Improving a minibinder against an archaeal molybdopterin synthase sulfur carrier subunit

The target was the molybdopterin synthase sulfur carrier subunit from Archaea.

Target sequence: MPTIKVPAVLSGGGASSRVEVEGETLREAFDAHAAEHGKSLRDSVIEDGEIKEFINVYVDGDEVSDLEEPVDEGSQIRVIPAASGGSR

Starting binder sequence: MKKKFLKLIDAFERIGLEFLRAKNDAEKFEEFIYPLAGEFMAEIRKLTKSEAEFYEVSREVNRRIARLLWDFEQEQAAKQ

Backbone model:
Amino acid sequence: MPTIKVPAVLSGGGASSRVEVEGETLREAFDAHAAEHGKSLRDSVIEDGEIKEFINVYVDGDEVSDLEEPVDEGSQIRVIPAASGGSR
Amino acid sequence: MKKKFLKLIDAFERIGLEFLRAKNDAEKFEEFIYPLAGEFMAEIRKLTKSEAEFYEVSREVNRRIARLLWDFEQEQAAKQ
Repeated sequence: MPTIKVPAVLSGGGASSRVEVEGETLREAFDAHAAEHGKSLRDSVIEDGEIKEFINVYVDGDEVSDLEEPVDEGSQIRVIPAASGGSR
Repeated sequence: MKKKFLKLIDAFERIGLEFLRAKNDAEKFEEFIYPLAGEFMAEIRKLTKSEAEFYEVSREVNRRIARLLWDFEQEQAAKQ
């Protein structure tokens, strides 16, 4: 199962976490996470079916901008929230 | 990207790397680095002339954080 590494700032005030999810694409992984853990992470990352402009997503250390990017068992998905610097 | 921003980003990354090596703990690093990145980008906003320039720096900051975490976790896995 791919693993989503959730930074503490996106986990609702808790510590960072590692969450195993089902899915064969990046989109499916975020959808599965939303189904199991609430929509907060997916809504932070995805808008109108695309990754938000100010969110960076990495799969196994490589930046990915396409939600249809395939993911494999053992893939590590990391979300780095935009450092907005004052826009909130 | 202008050299002045690259120098600032390099300094930010060095601080993060030193912290990560000192604590040897990715969770403590994240608790440190994300607030620091927010403060860093607040200062960057004062120096940038356009939203495009600002977000170019923001993306590079995020990339540096992601690389530090990836490299750290690969090093930890190799010790298993």

All structures and binding outcomes described here were predicted by computation, and none was measured.

The first candidate changed Ala11 to Glu in helix 1 of the binder, and it scored about level with the starting design. Neither sequence had a reliable position on the target, so the added charge could not be linked to any contact. The starting design remained the parent, the best design so far and the one on which each new mutation was made.

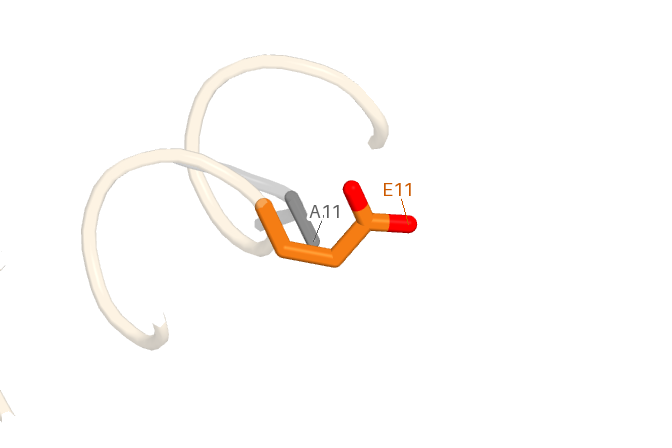
Ala11 to Glu, with no target residue near enough to draw; in close-ups the old side chain is gray, the new one orange and the target's residues blue. The close-ups each come from a single predicted structure, whose polar contacts are dashed; the text follows the consensus of the predictions, so the two can differ.

Changing Glu30 to Arg in helix 2 and Arg59 to Trp in helix 3 was disfavored by the calculation. The first mutation reversed a charge, and the second replaced a flexible cation with a bulky ring. The binder's placement stayed uncertain, leaving no contacts to explain the decline.

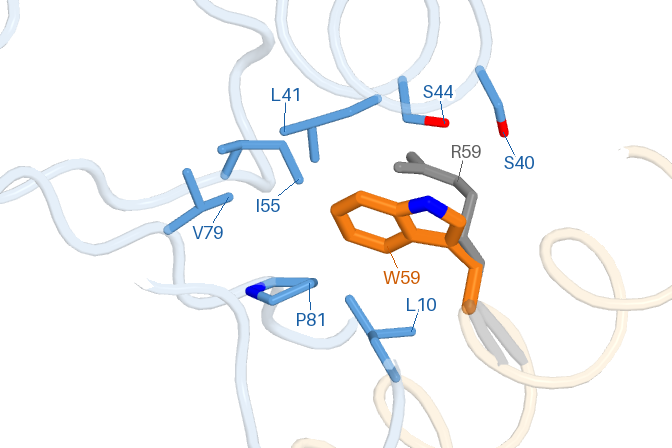
Arg59 to Trp near target Leu10, Leu41 and Ile55, with the old binder laid onto the new pose.

Met41 to Val in helix 2, paired with Leu69 to Glu in helix 3, left the predicted binding essentially unchanged. Shortening one hydrophobic side chain and replacing another with an acid produced no well-defined complex, and the parent was kept.

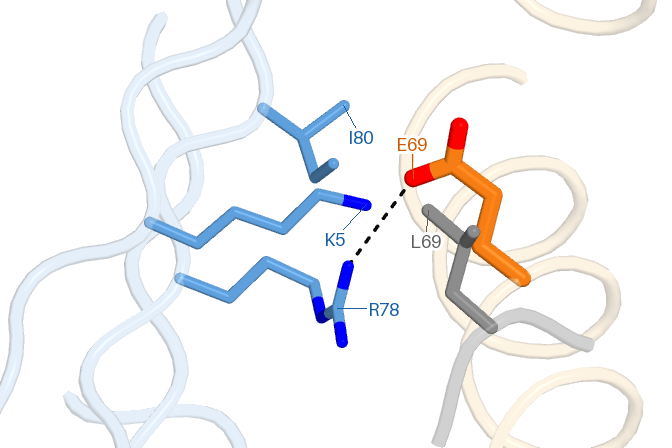
Leu69 to Glu, with target Lys5, Arg78 and Ile80.

A candidate carrying Phe54 to Tyr and Glu73 to Asn, both in the binder's helix 3, scored below the parent. It gained a hydroxyl group and lost a negative charge, but without a dependable pose the cost could not be traced to either.

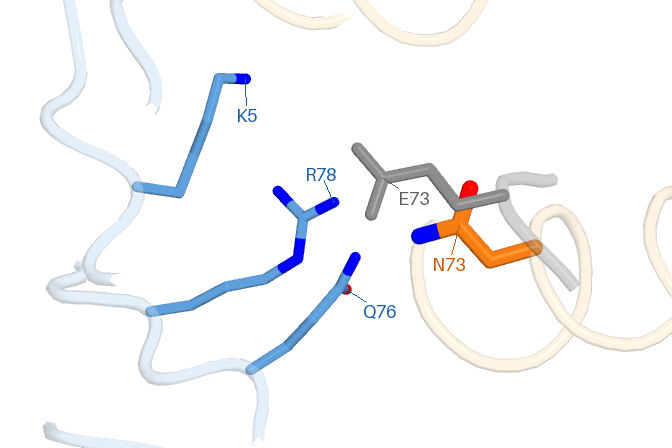
Glu73 to Asn, with target Lys5, Gln76 and Arg78.

Ser58 to Asn, also in helix 3, was predicted to stabilize the complex, and this candidate became the parent. The binder now took up a defined position. Its Ala66 rested against target Tyr58 and Ile80, its Glu30 formed a salt bridge with target Arg78, and its Glu73 paired with target Arg18 and Arg78. Asn58 itself only grazed target Phe54 and Ala83. An amide that reaches farther than serine may suit this loop surface, although such light contact did not fully explain the gain.

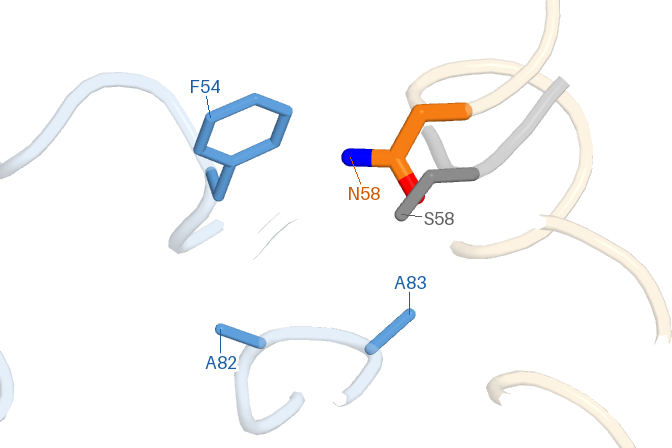
Ser58 to Asn, with target Phe54, Ala82 and Ala83.

With Ala66 to Thr and Glu73 to Asp, the modelled interaction became much weaker, and the defined pose was lost. The branched threonine may have crowded the place where alanine's methyl group met target Tyr58 and Ile80. Aspartate kept the charge of glutamate but, being shorter, may have reached the target's arginines less easily. Either mutation could have been responsible.

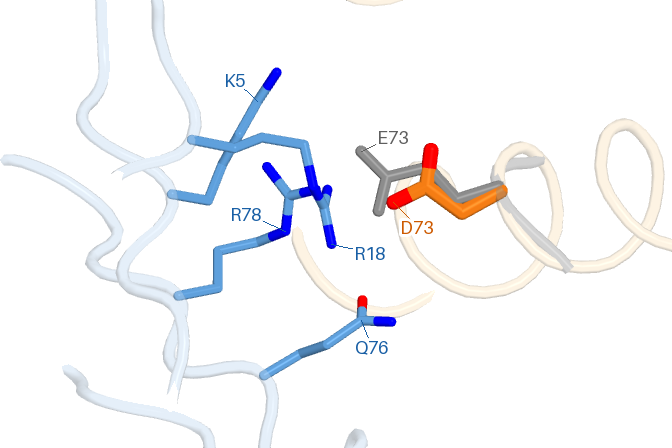
Glu73 to Asp laid onto the parent's pose, with target Lys5, Arg18, Gln76 and Arg78.

The combination of Asn58 to Tyr and Glu73 to Gln was expected to reduce affinity. Again the binder could not be placed with confidence. Glutamine has about the length of glutamate but no charge, so it could not keep the salt bridges to target Arg18 and Arg78. The large ring at binder position 58 may also have fitted poorly beside target Phe54 and Ala83.

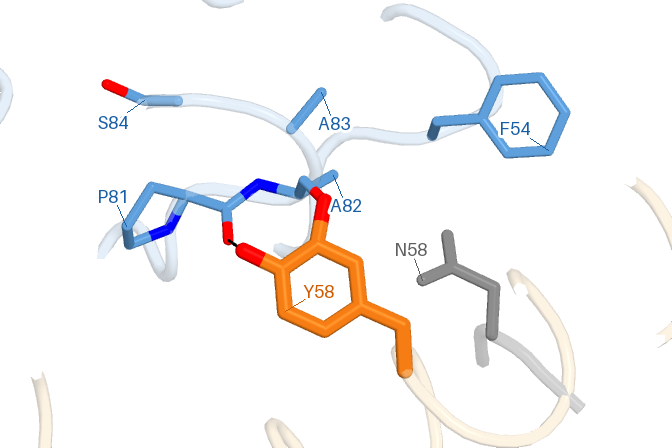
Asn58 to Tyr, with target Phe54, Pro81, Ala82, Ala83 and Ser84.

Gly38 to Lys in helix 2, together with Asn58 to Leu, scored below the parent and left the pose uncertain. Gly38 had lightly brushed target Ala83, Ser84 and Gly85, where a long lysine might have lacked room. Leucine resembles asparagine in size but cannot form side-chain hydrogen bonds, so polarity at binder position 58 may have mattered too.

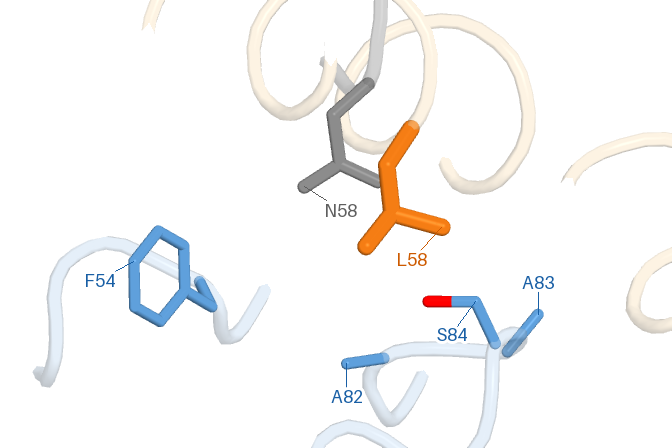
Asn58 to Leu, with target Phe54, Ala82, Ala83 and Ser84.

Introducing Glu30 to Lys and Ala66 to Pro was predicted to destabilize the complex severely, and no reliable pose remained. Lysine put a positive charge where glutamate had paired with target Arg78. Proline, which lacks a backbone amide hydrogen, could have distorted helix 3 just where it lay on target Tyr58 and Ile80. Both were plausible causes.

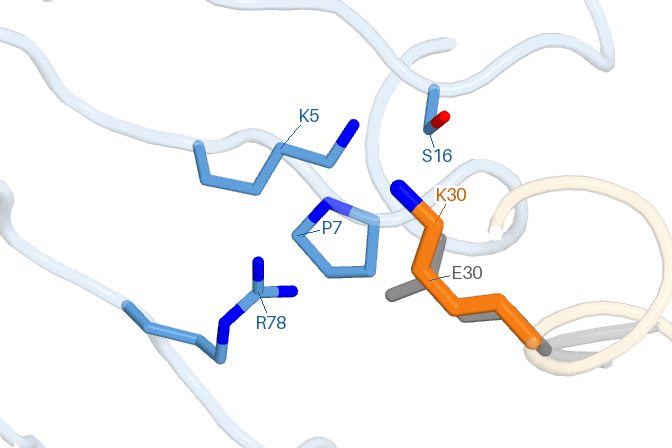
Glu30 to Lys laid onto the parent's pose, with target Lys5, Pro7, Ser16 and Arg78.

Ile33 to Gln in helix 2, combined with Arg63 to Thr in helix 3, was strongly favored by the calculation, and both mutations passed into the new parent. Arg63 had made only a backbone hydrogen bond with target Tyr58. Thr63 kept it, added a side-chain hydrogen bond and packed against the same strand residue. Threonine offers a hydroxyl and a methyl close to the helix, which apparently suited a tyrosine that is both polar and aromatic. Position 33 made no consistent target contact before or after, but an indirect contribution could not be excluded.

The surrounding contacts also shifted. Binder Tyr34 traded target Pro81 for Pro7, binder Tyr55 left target Glu53 and joined Asn58 in packing on target Ala82, and binder Ala66 no longer packed on target Ile80.

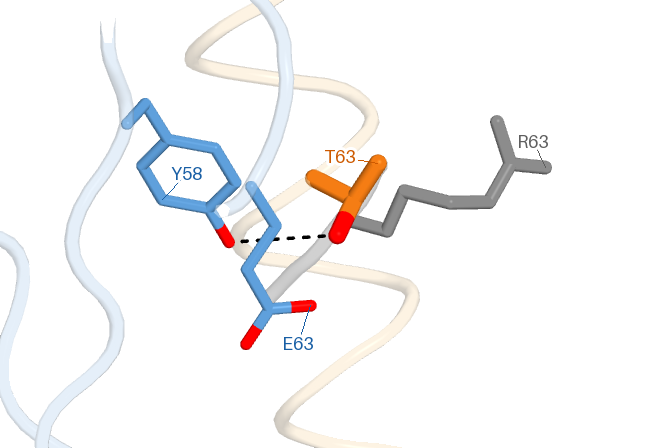
Arg63 to Thr, with target Tyr58 and Glu63.

The single mutation Ile65 to Met in helix 3 weakened the modelled interaction. Isoleucine had packed against target Ile80, whereas methionine made only glancing contact. Both are hydrophobic, so the difference probably lay in shape, with the compact, branched side chain meeting this strand residue better than the long, flexible one.

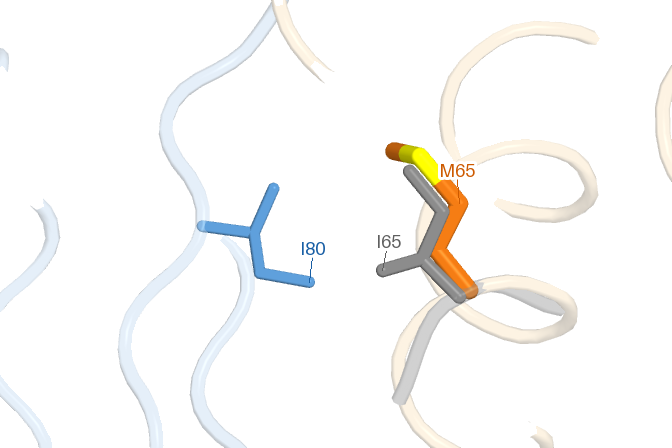
Ile65 to Met, with target Ile80.

A candidate with Ala42 to Met in helix 2 and Phe54 to Met in helix 3 was disfavored. Position 42 had no lasting target contact in either form. The binder's Phe54 had skimmed target Ala83 and Gly85, and its replacement skimmed target Phe54 instead. Binder Tyr55 also slipped from target Ala82 back to Glu53, suggesting that this part of the helix sat less well, although the direct contacts explained little.

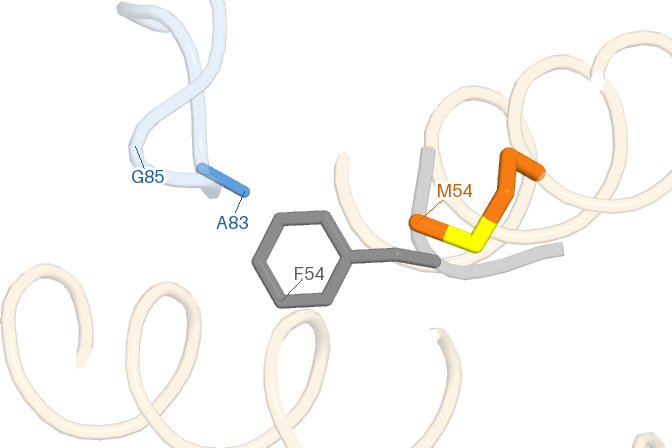
Binder Phe54 to Met, with target Ala83 and Gly85.

Tyr55 to Phe and Ala66 to Leu, both in helix 3, were together expected to reduce affinity sharply. Leu66 touched more of the target than alanine had, adding Gly61, Arg78 and Ile80 to Tyr58. Phe55 kept contact with target Phe54 but exchanged Ala82 for Glu53. Elsewhere, the binder's Glu27 gained a hydrogen bond to target Ser16, while its Tyr34 and Phe54 found new packing on target Pro81 and Phe54, respectively.

Against these gains, binder Glu30 lost its salt bridge to target Arg78, Tyr34 lost target Ile80, and Asn58 lost target Ala82. The leucine may have acted as a wedge that displaced its neighbours, though the missing tyrosine hydroxyl could also have contributed. Extra contacts at one position did not make a better predicted interface.

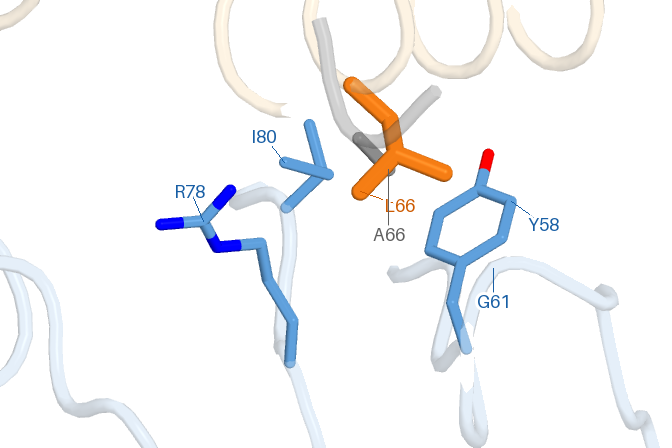
Ala66 to Leu, with target Tyr58, Gly61, Arg78 and Ile80.

The helix 3 pair Arg59 to Lys and Asn62 to Thr scored below the parent. Lys59 preserved the salt bridge to target Glu63 and added a hydrogen bond to target Asn56. Asn62 had packed on target Asn56 and Ile80 while hydrogen bonding to both Asn56 and the backbone of Pro81. Thr62 bonded to target Asn56 and Tyr58 and still met Ile80, but the link to Pro81 was gone, perhaps because a short hydroxyl could not span the two strands as the amide had. Binder Asn58 gained packing on target Ala83, whereas Tyr55 and Ile65 lost theirs on target Ala82 and Ile80.

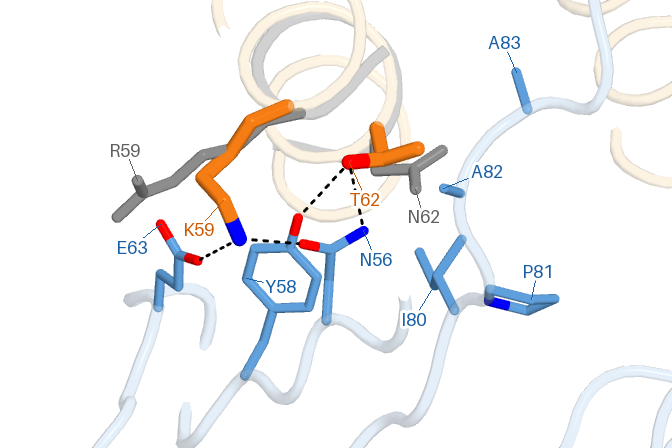
Asn62 to Thr and Arg59 to Lys, with target Asn56, Tyr58, Glu63, Ile80 and Pro81.

When Tyr34 to Ser in helix 2 was combined with Asn62 to Ser, the modelled interaction grew far weaker. The tyrosine ring had covered target Pro7 and Ile80, and Ser34 made no stable contact. Ser62 still met target Asn56 and Ile80 but, like threonine, missed the Pro81 backbone. Binder Tyr55 also lost target Ala82. A new hydrogen bond from binder Arg45 to the backbone of target Gly85 evidently did not compensate.

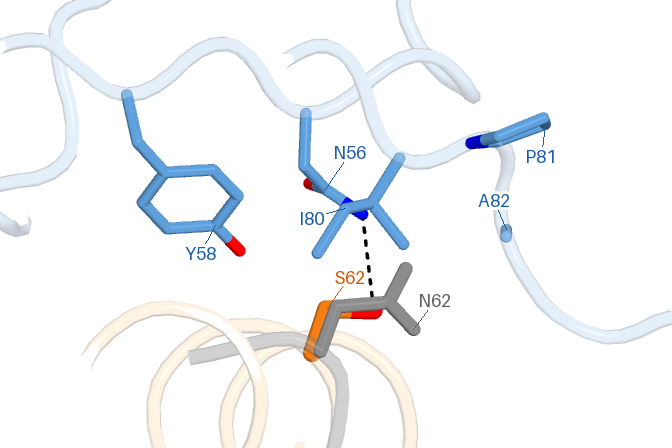
Asn62 to Ser, with target Asn56, Tyr58, Ile80, Pro81 and Ala82.

Tyr34 to Glu, made alone, was predicted to destabilize the complex. Glutamate only brushed target Pro7, Ala8 and Val9 and left Ile80, and binder Asn62 lost its hydrogen bond to the target's Pro81 backbone. This outcome came despite new contacts from binder Phe54 to target Ala83 and from binder Glu73 to target Gln76. As with serine, the likely problem was that a polar side chain could not replace a broad ring on a nonpolar patch.

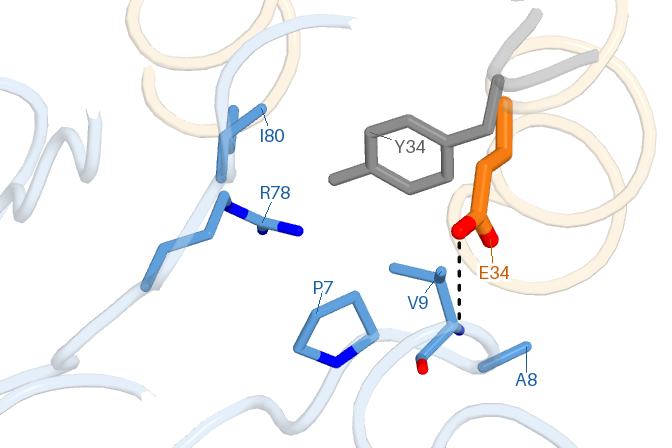
Tyr34 to Glu, with target Pro7, Ala8, Val9, Arg78 and Ile80.

Ala22 to Glu in helix 1, along with Glu27 to Tyr in helix 2, was expected to enhance affinity, and both were retained. Neither position had made steady contact with the target in the parent, and Glu22 still made none. Tyr27, however, packed on target Ser16 and Arg18. An aromatic ring can lie along an arginine side chain, so this extension of the interface was the likelier source of the gain, although the mutations were not tested separately.

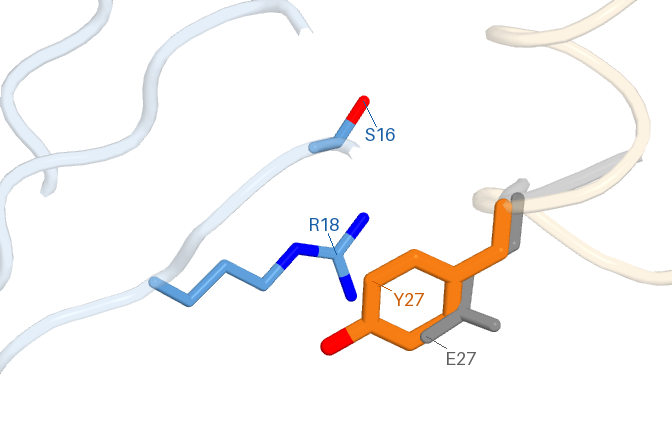
Glu27 to Tyr, with target Ser16 and Arg18.

This candidate was the best overall. It carried Ala22 to Glu, Glu27 to Tyr, Ile33 to Gln, Ser58 to Asn and Arg63 to Thr, scored far above the starting design and had a confidently predicted interface.

Final binder sequence: MKKKFLKLIDAFERIGLEFLREKNDAYKFEEFQYPLAGEFMAEIRKLTKSEAEFYEVNREVNTRIARLLWDFEQEQAAKQ

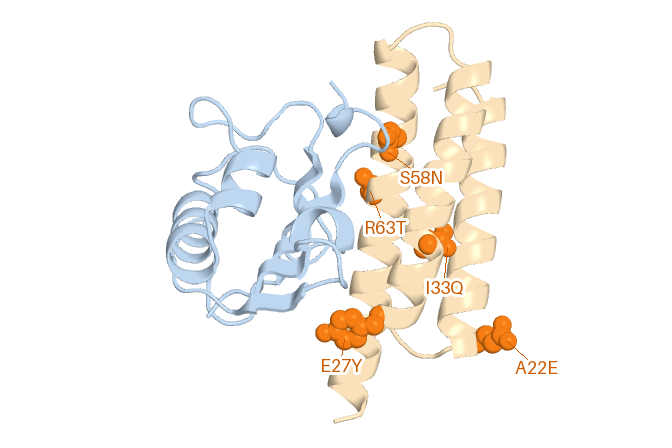
The final complex, with the target pale blue, the binder pale orange and the side chains that differ from the start as orange spheres.

The predictions favored a binder that laid helices 2 and 3 across the target's strands and adjoining loops. At the centre, they favored an aromatic Tyr34 on target Pro7 and Ile80, a branched Ile65 on Ile80, and a small Ala66 and hydroxyl-bearing Thr63 against target Tyr58. Amides suited binder positions 58 and 62, which in the final model bonded to the backbone of target Ala83 and Pro81, respectively, with Asn62 also bonding to target Asn56.

Around this centre, the preferred design matched charges. Binder Glu30 and Glu73 paired with target Arg18 and Arg78, Glu73 also reached target Lys5, and binder Arg59 paired with target Glu63. Binder rings covered the margins: Tyr27 on target Ser16 and Arg18, Tyr55 on target Phe54 and Ala82, and Trp70 on target Asp60, Gly61 and Gln76.

The calculations argued most directly against glutamate at binder position 34 and methionine at 65. More tentatively, because the mutations came in pairs, they argued against anything larger than alanine at 66, serine at 34, short hydroxyl side chains at 62, tyrosine or leucine at 58, and replacing the glutamates at 30 and 73.